The target is a hydrogenase maturation protease from Bacteroidota.

Target sequence: MLSPLSKLLNNPPGEILFVGIGNILRSDDGVGVYISNHIRPSEFISSLTVETSIENYIGKINKSDPGILILIDCVDFGQKPGYIELVPADKLTDLTFHTHNISLKKISELFNMPVLILGIQPVNTSFGEELTPVIKKTASIVLNLINKG

Starting binder sequence: MFHRRSRRARRRRRGRRDLGDDDEEIAAALPRIDRLQPMMRRIQRALKEMRSSSSSSSSSIAEAIERIMYGLEKLYLAAQRLKGALQAMEDAA

Backbone model:
Amino acid sequence: MLSPLSKLLNNPPGEILFVGIGNILRSDDGVGVYISNHIRPSEFISSLTVETSIENYIGKINKSDPGILILIDCVDFGQKPGYIELVPADKLTDLTFHTHNISLKKISELFNMPVLILGIQPVNTSFGEELTPVIKKTASIVLNLINKG
Amino acid sequence: MFHRRSRRARRRRRGRRDLGDDDEEIAAALPRIDRLQPMMRRIQRALKEMRSSSSSSSSSIAEAIERIMYGLEKLYLAAQRLKGALQAMEDAA
Repeated sequence: MLSPLSKLLNNPPGEILFVGIGNILRSDDGVGVYISNHIRPSEFISSLTVETSIENYIGKINKSDPGILILIDCVDFGQKPGYIELVPADKLTDLTFHTHNISLKKISELFNMPVLILGIQPVNTSFGEELTPVIKKTASIVLNLINKG
Repeated sequence: MFHRRSRRARRRRRGRRDLGDDDEEIAAALPRIDRLQPMMRRIQRALKEMRSSSSSSSSSIAEAIERIMYGLEKLYLAAQRLKGALQAMEDAA
């Protein structure tokens, strides 16, 4: 499931920039933000937490010119909660659970480097709830892989 | 620190000249916006507790709580928009 991410981390095409997307007030919709806030930077790994405003970071991201961009967000894959997949952004339909109106696929077209989506299937995105235990466990697995450095 | 009093005397050297001060204000504002996040989470938790309390079973109180929760999310989204705009201005310098 995370084999493509592991391969990328072991043979990075330059800097990997992880971008945390989501609404922290809506349960599992905060998972991207949670992950990006806990990534430990290293020689080839950096992170940026944009929450619900990625469109305002396009200039910053393009200027920093990472070798690859990984957007971390909730995605409805129609799978079991906690399912996770690394998907090229150009293959993503507009299935994200974030609260702003901008399609993740459309915004990804404005970046000057390859864009992948690290999508996580939520249990729920109810307002007023924290991350569910299932999604916290998924986030911990991802973080252990990224931070193993 | 030598530099504030003498910089003001020399500010017109480049012709454009308050961008450094604007950049400092923007940089100072960003962490203040980030401090709103834990406050919003505390308010959210308090509202959730009020919603699930037996004393909040009245429909008018429940409705008021839901309206406040909706307003809190709108405030959060607006704060994120402001943070993004400030970040974009800082990066465009």

All structures and binding effects described here were predicted by computation, and none was measured.

The first step was Y76V, in the binder's third helix. The tyrosine lay against the target's loop residues N23, I24, L25 and E51, and hydrogen-bonded to E51. The change was predicted to weaken binding, and the starting design remained the template. The variant had no reliable pose, probably because valine can neither reach as far as tyrosine nor supply its hydrogen bond.

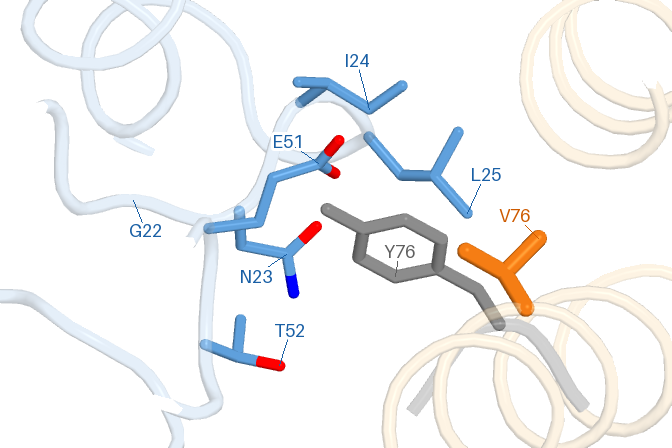
Y76V laid onto the template's pose near the target's N23, I24, L25 and E51, with the old side chain gray, the new one orange and target residues blue. Each close-up shows one of several predicted models, with close polar atoms joined by dashes; the description keeps to bonds found in a majority of the models.

Y76F kept the ring at the same position and removed only the hydroxyl, the natural partner for the target's E51. Predicted affinity decreased, and again the binder could not be placed with confidence. With valine and phenylalanine both falling short, the hydrogen bond seemed to matter as well as the packing.

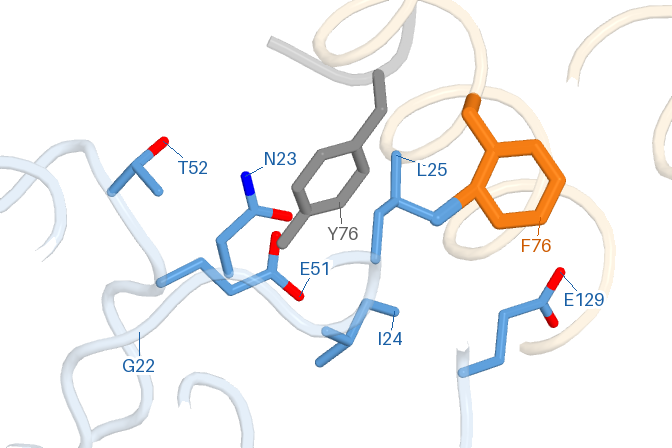
Y76F beside the target's N23, I24, L25 and E51.

In the binder's second helix, R45K replaced an arginine that formed a salt bridge with the target's E130. Predicted affinity stayed about the same, and the template kept its arginine. The lysine found no lasting partner on the target, which suggested that this bridge contributed little.

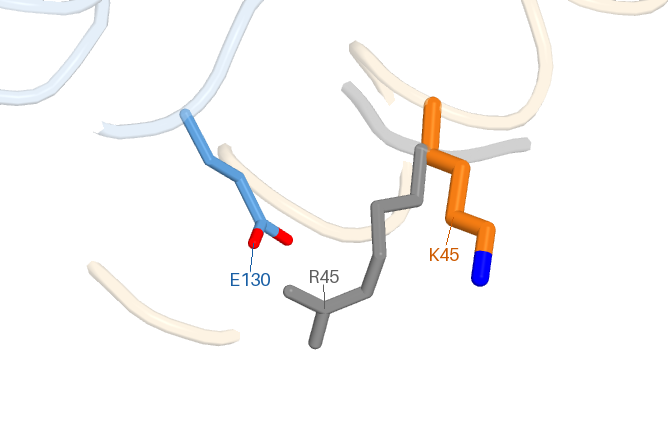
R45K with the target's E130.

L77I rearranged a third-helix side chain that rested on the target's T52. The modelled interaction was essentially unchanged, so leucine stayed. Isoleucine only grazed the target's N23 and T52, a sign that close packing here may not have been critical.

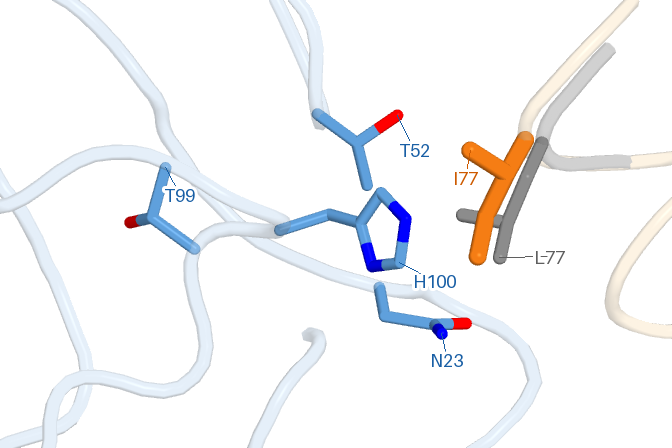
L77I near the target's N23 and T52.

Further along that helix, G84Q added a side chain where glycine just brushed the target's S53, N56 and Y57. The result was a predicted loss, with no dependable pose, and the change was dropped. The helix may have passed too close to the target here to leave room for glutamine.

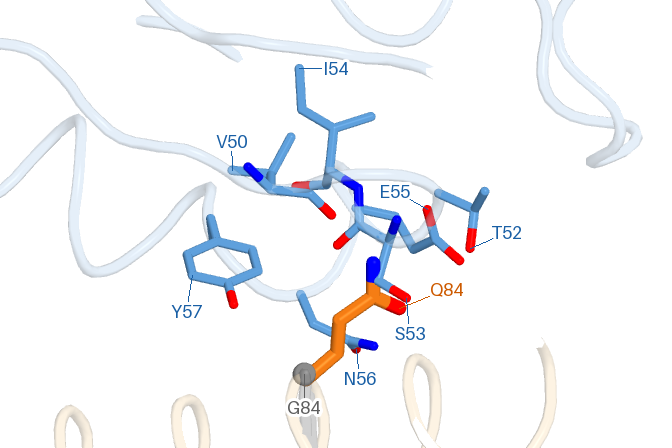
G84Q laid onto the template's pose, facing the target's S53, N56 and Y57.

Next came E73M, also in the third helix. The glutamate hydrogen-bonded to the target's N23, formed a salt bridge with R26, and lay against R26 and F127. The modelled interaction got weaker, and glutamate was retained. No convincing complex emerged. Methionine can pack against an aromatic ring, but it lacks the carboxylate that probably anchored this part of the binder.

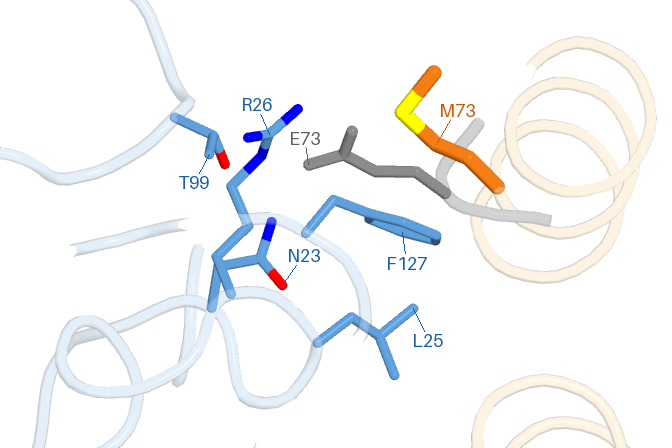
E73M laid onto the template's pose among the target's N23, R26 and F127.

R41E reversed the charge of a second-helix arginine that leaned on the target's I24. Predicted affinity was lower, so the template stood. The variant's placement was uncertain, but a plausible cause was that it brought a negative charge near the target's acidic E129 and gave up arginine's packing.

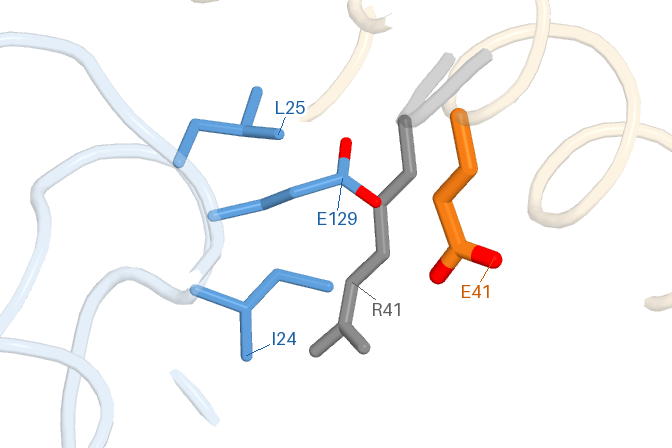
R41E near the target's I24, L25 and E129.

Toward the end of the third helix, Q87E put a charge on a residue that touched the target's Y57 and K60. The step made no real difference to predicted affinity and was not adopted. The glutamate stayed against Y57 and formed a salt bridge with K60, while the binder's D91 gained a hydrogen bond to the K60 backbone. Such polar contacts may do little more than replace those made with water.

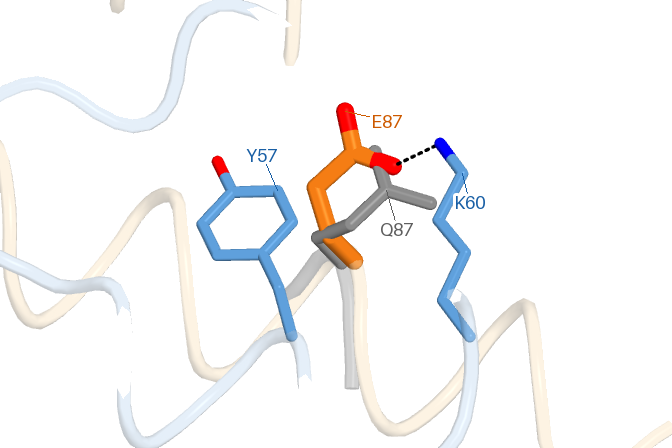
Q87E with the target's Y57 and K60.

Back in the second helix, Q44F replaced a glutamine that hydrogen-bonded to the backbone of the target's L25 and touched L25 and G128. Predicted affinity increased sharply, and this variant became the template. The phenylalanine settled against the target's L25 and F127, and the pose shifted. The binder's R41 and R45 now formed salt bridges with the target's E129, while its K48 left E129 and came to rest on G128. The binder's Q37 lost its packing on the target's I24, as did Y76 on N23. Covering a hydrophobic patch with an aromatic ring probably outweighed the lost hydrogen bond, though the rearranged contacts may also have helped.

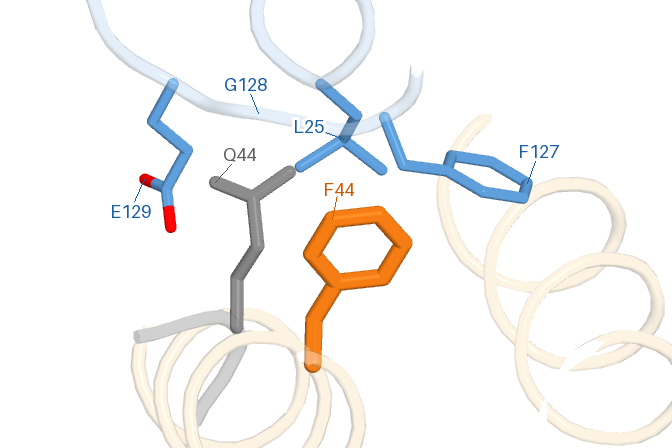
Q44F beside the target's L25, F127, G128 and E129.

On the new template, R41W swapped out the arginine that now both touched the target's I24 and paired with E129. This brought a large predicted loss and was discarded. No pose could be trusted. Like glutamate before it, tryptophan lacked a positive charge to offer this acidic loop, and its rigid bulk may also have fitted poorly.

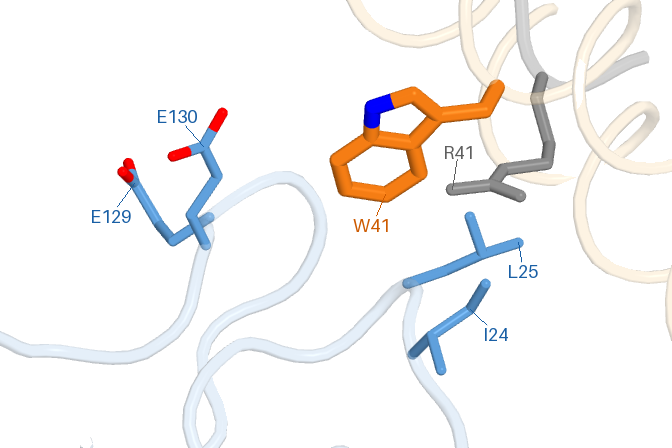
R41W near the target's I24, L25, E129 and E130.

F44E put an acid in place of the binder's ring that lay on the target's L25 and F127. The modelled interaction got much weaker, and phenylalanine stayed. The binder had no well-defined pose. A carboxylate is a poor partner for nonpolar side chains, and the target's E129 may have repelled it. Comparing glutamate, glutamine and phenylalanine pointed to a preference for hydrophobic surface here.

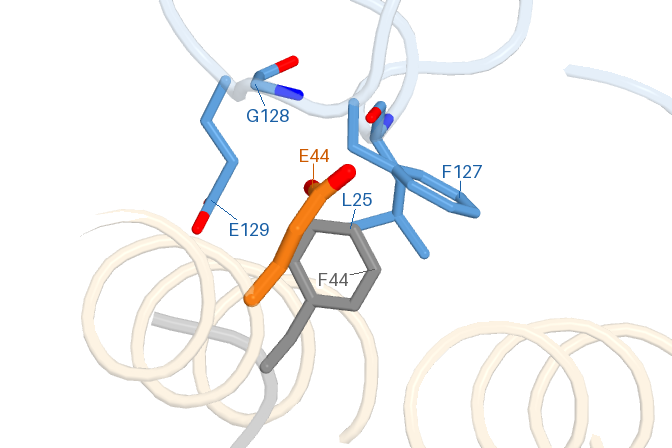
F44E laid onto the template's pose near the target's L25, F127 and E129.

E73K reversed the charge of the binder's glutamate, which still bonded to the target's N23 and R26 and now touched L25 as well as R26 and F127. The change was predicted to weaken binding greatly and was set aside. The complex could not be modelled reliably, likely because lysine turned the attraction to R26 into repulsion.

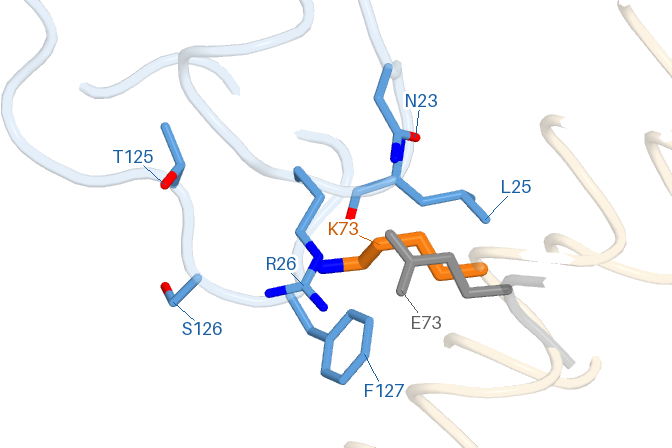
E73K laid onto the template's pose among the target's N23, L25, R26 and F127.

E73D kept the negative charge that paired with the target's R26 but shortened the side chain by one carbon. Predicted affinity was far lower, no credible pose appeared, and the template was left alone. Charge by itself was apparently not enough. Taken with methionine and lysine, this suggested that the site needed a carboxylate held at glutamate's length.

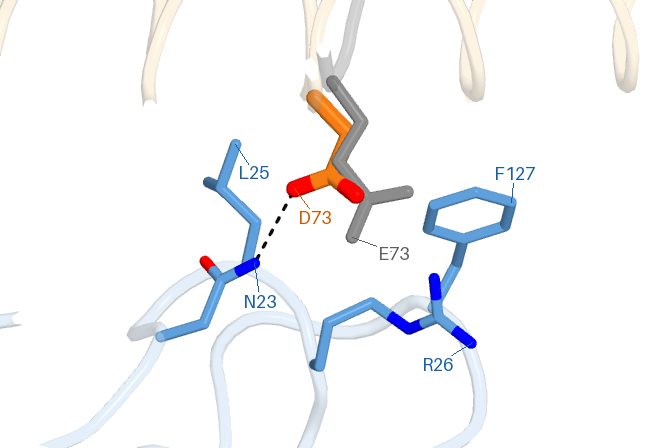
E73D with the target's N23, L25, R26 and F127.

Q80V changed a third-helix glutamine that lay against the target's E51 and hydrogen-bonded to E51 and T52, with its own backbone bonded to S53. The change was predicted to strengthen binding and was carried into the template. Valine kept only the packing on E51, so the contacts did not explain the gain. Perhaps a compact nonpolar side chain was cheaper to bury than a flexible polar one.

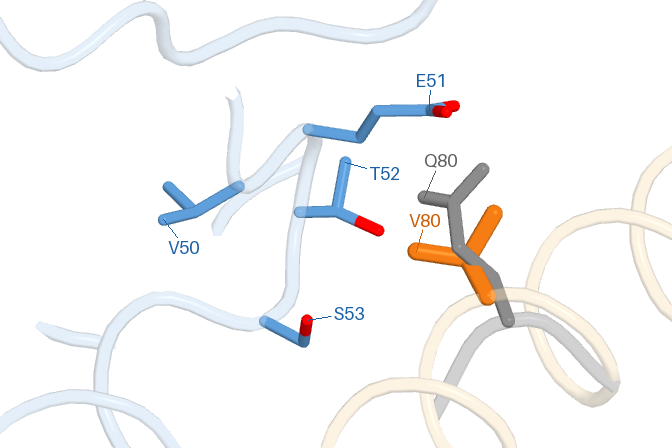
Q80V beside the target's E51, T52 and S53.

Near the binder's C terminus, D91T removed the charge from an aspartate that touched the target's K60. Predicted affinity held about level, and aspartate remained. Threonine rested on K60 too, implying that a negative charge mattered little at this edge of the interface.

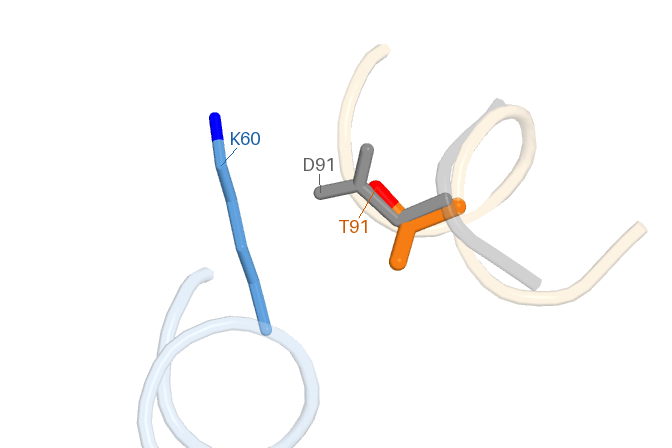
D91T with the target's K60.

R81D replaced a third-helix arginine that formed a salt bridge with the target's E55 and hydrogen-bonded through its backbone to N56. There was no clear predicted gain or loss, so the change was not kept. The aspartate sat close to the like-charged E55, but it preserved the backbone bond and added another hydrogen bond to N56. That bond may have offset the repulsion, or the salt bridge may have been worth little.

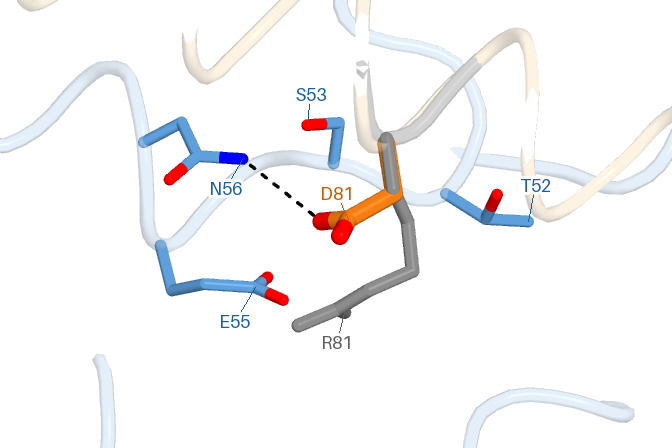
R81D near the target's E55 and N56.

The best design overall carried Q44F and Q80V. Its predicted affinity was far higher than that of the starting binder, and its interface was modelled with confidence.

Final binder sequence: MFHRRSRRARRRRRGRRDLGDDDEEIAAALPRIDRLQPMMRRIFRALKEMRSSSSSSSSSIAEAIERIMYGLEKLYLAAVRLKGALQAMEDAA

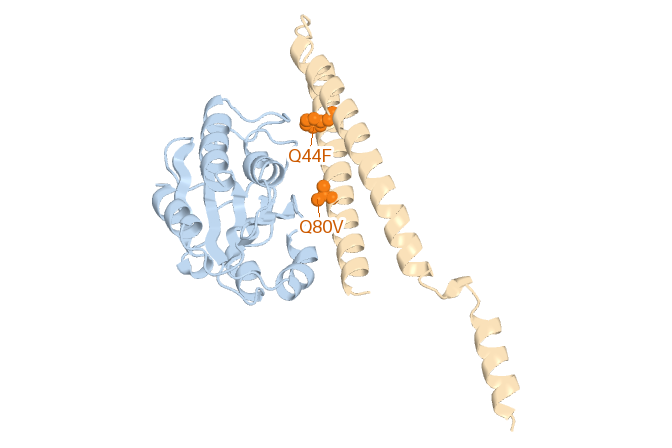
The whole final complex, with the target pale blue, the binder pale orange and the changed side chains, F44 and V80, as orange spheres.

For this target, the predictions favor a binder that covers L25 and F127 with hydrophobic surface and meets the charged residues nearby with well-placed partners. On the binder, that means phenylalanine at 44, glutamate at 73 to reach the target's N23 and R26, and tyrosine at 76 to lie on I24 and L25 while bonding to E51. They also favor arginine at 41, facing the target's I24 and E129, a compact valine at 80 against E51, and glycine over glutamine at 84. The binder's K48, E66, M69 and Y70 also surrounded the target's F127 in the final model, though none was varied.

The predictions argue against an acid at binder position 41 or 44, tryptophan at 41, a shorter, neutral or positive residue at 73, and loss of the hydroxyl at 76. Binder positions 45, 77, 81, 87 and 91 each tolerated the substitution tried, and making or breaking a salt bridge at 45, 81 or 87 left predicted affinity about where it was.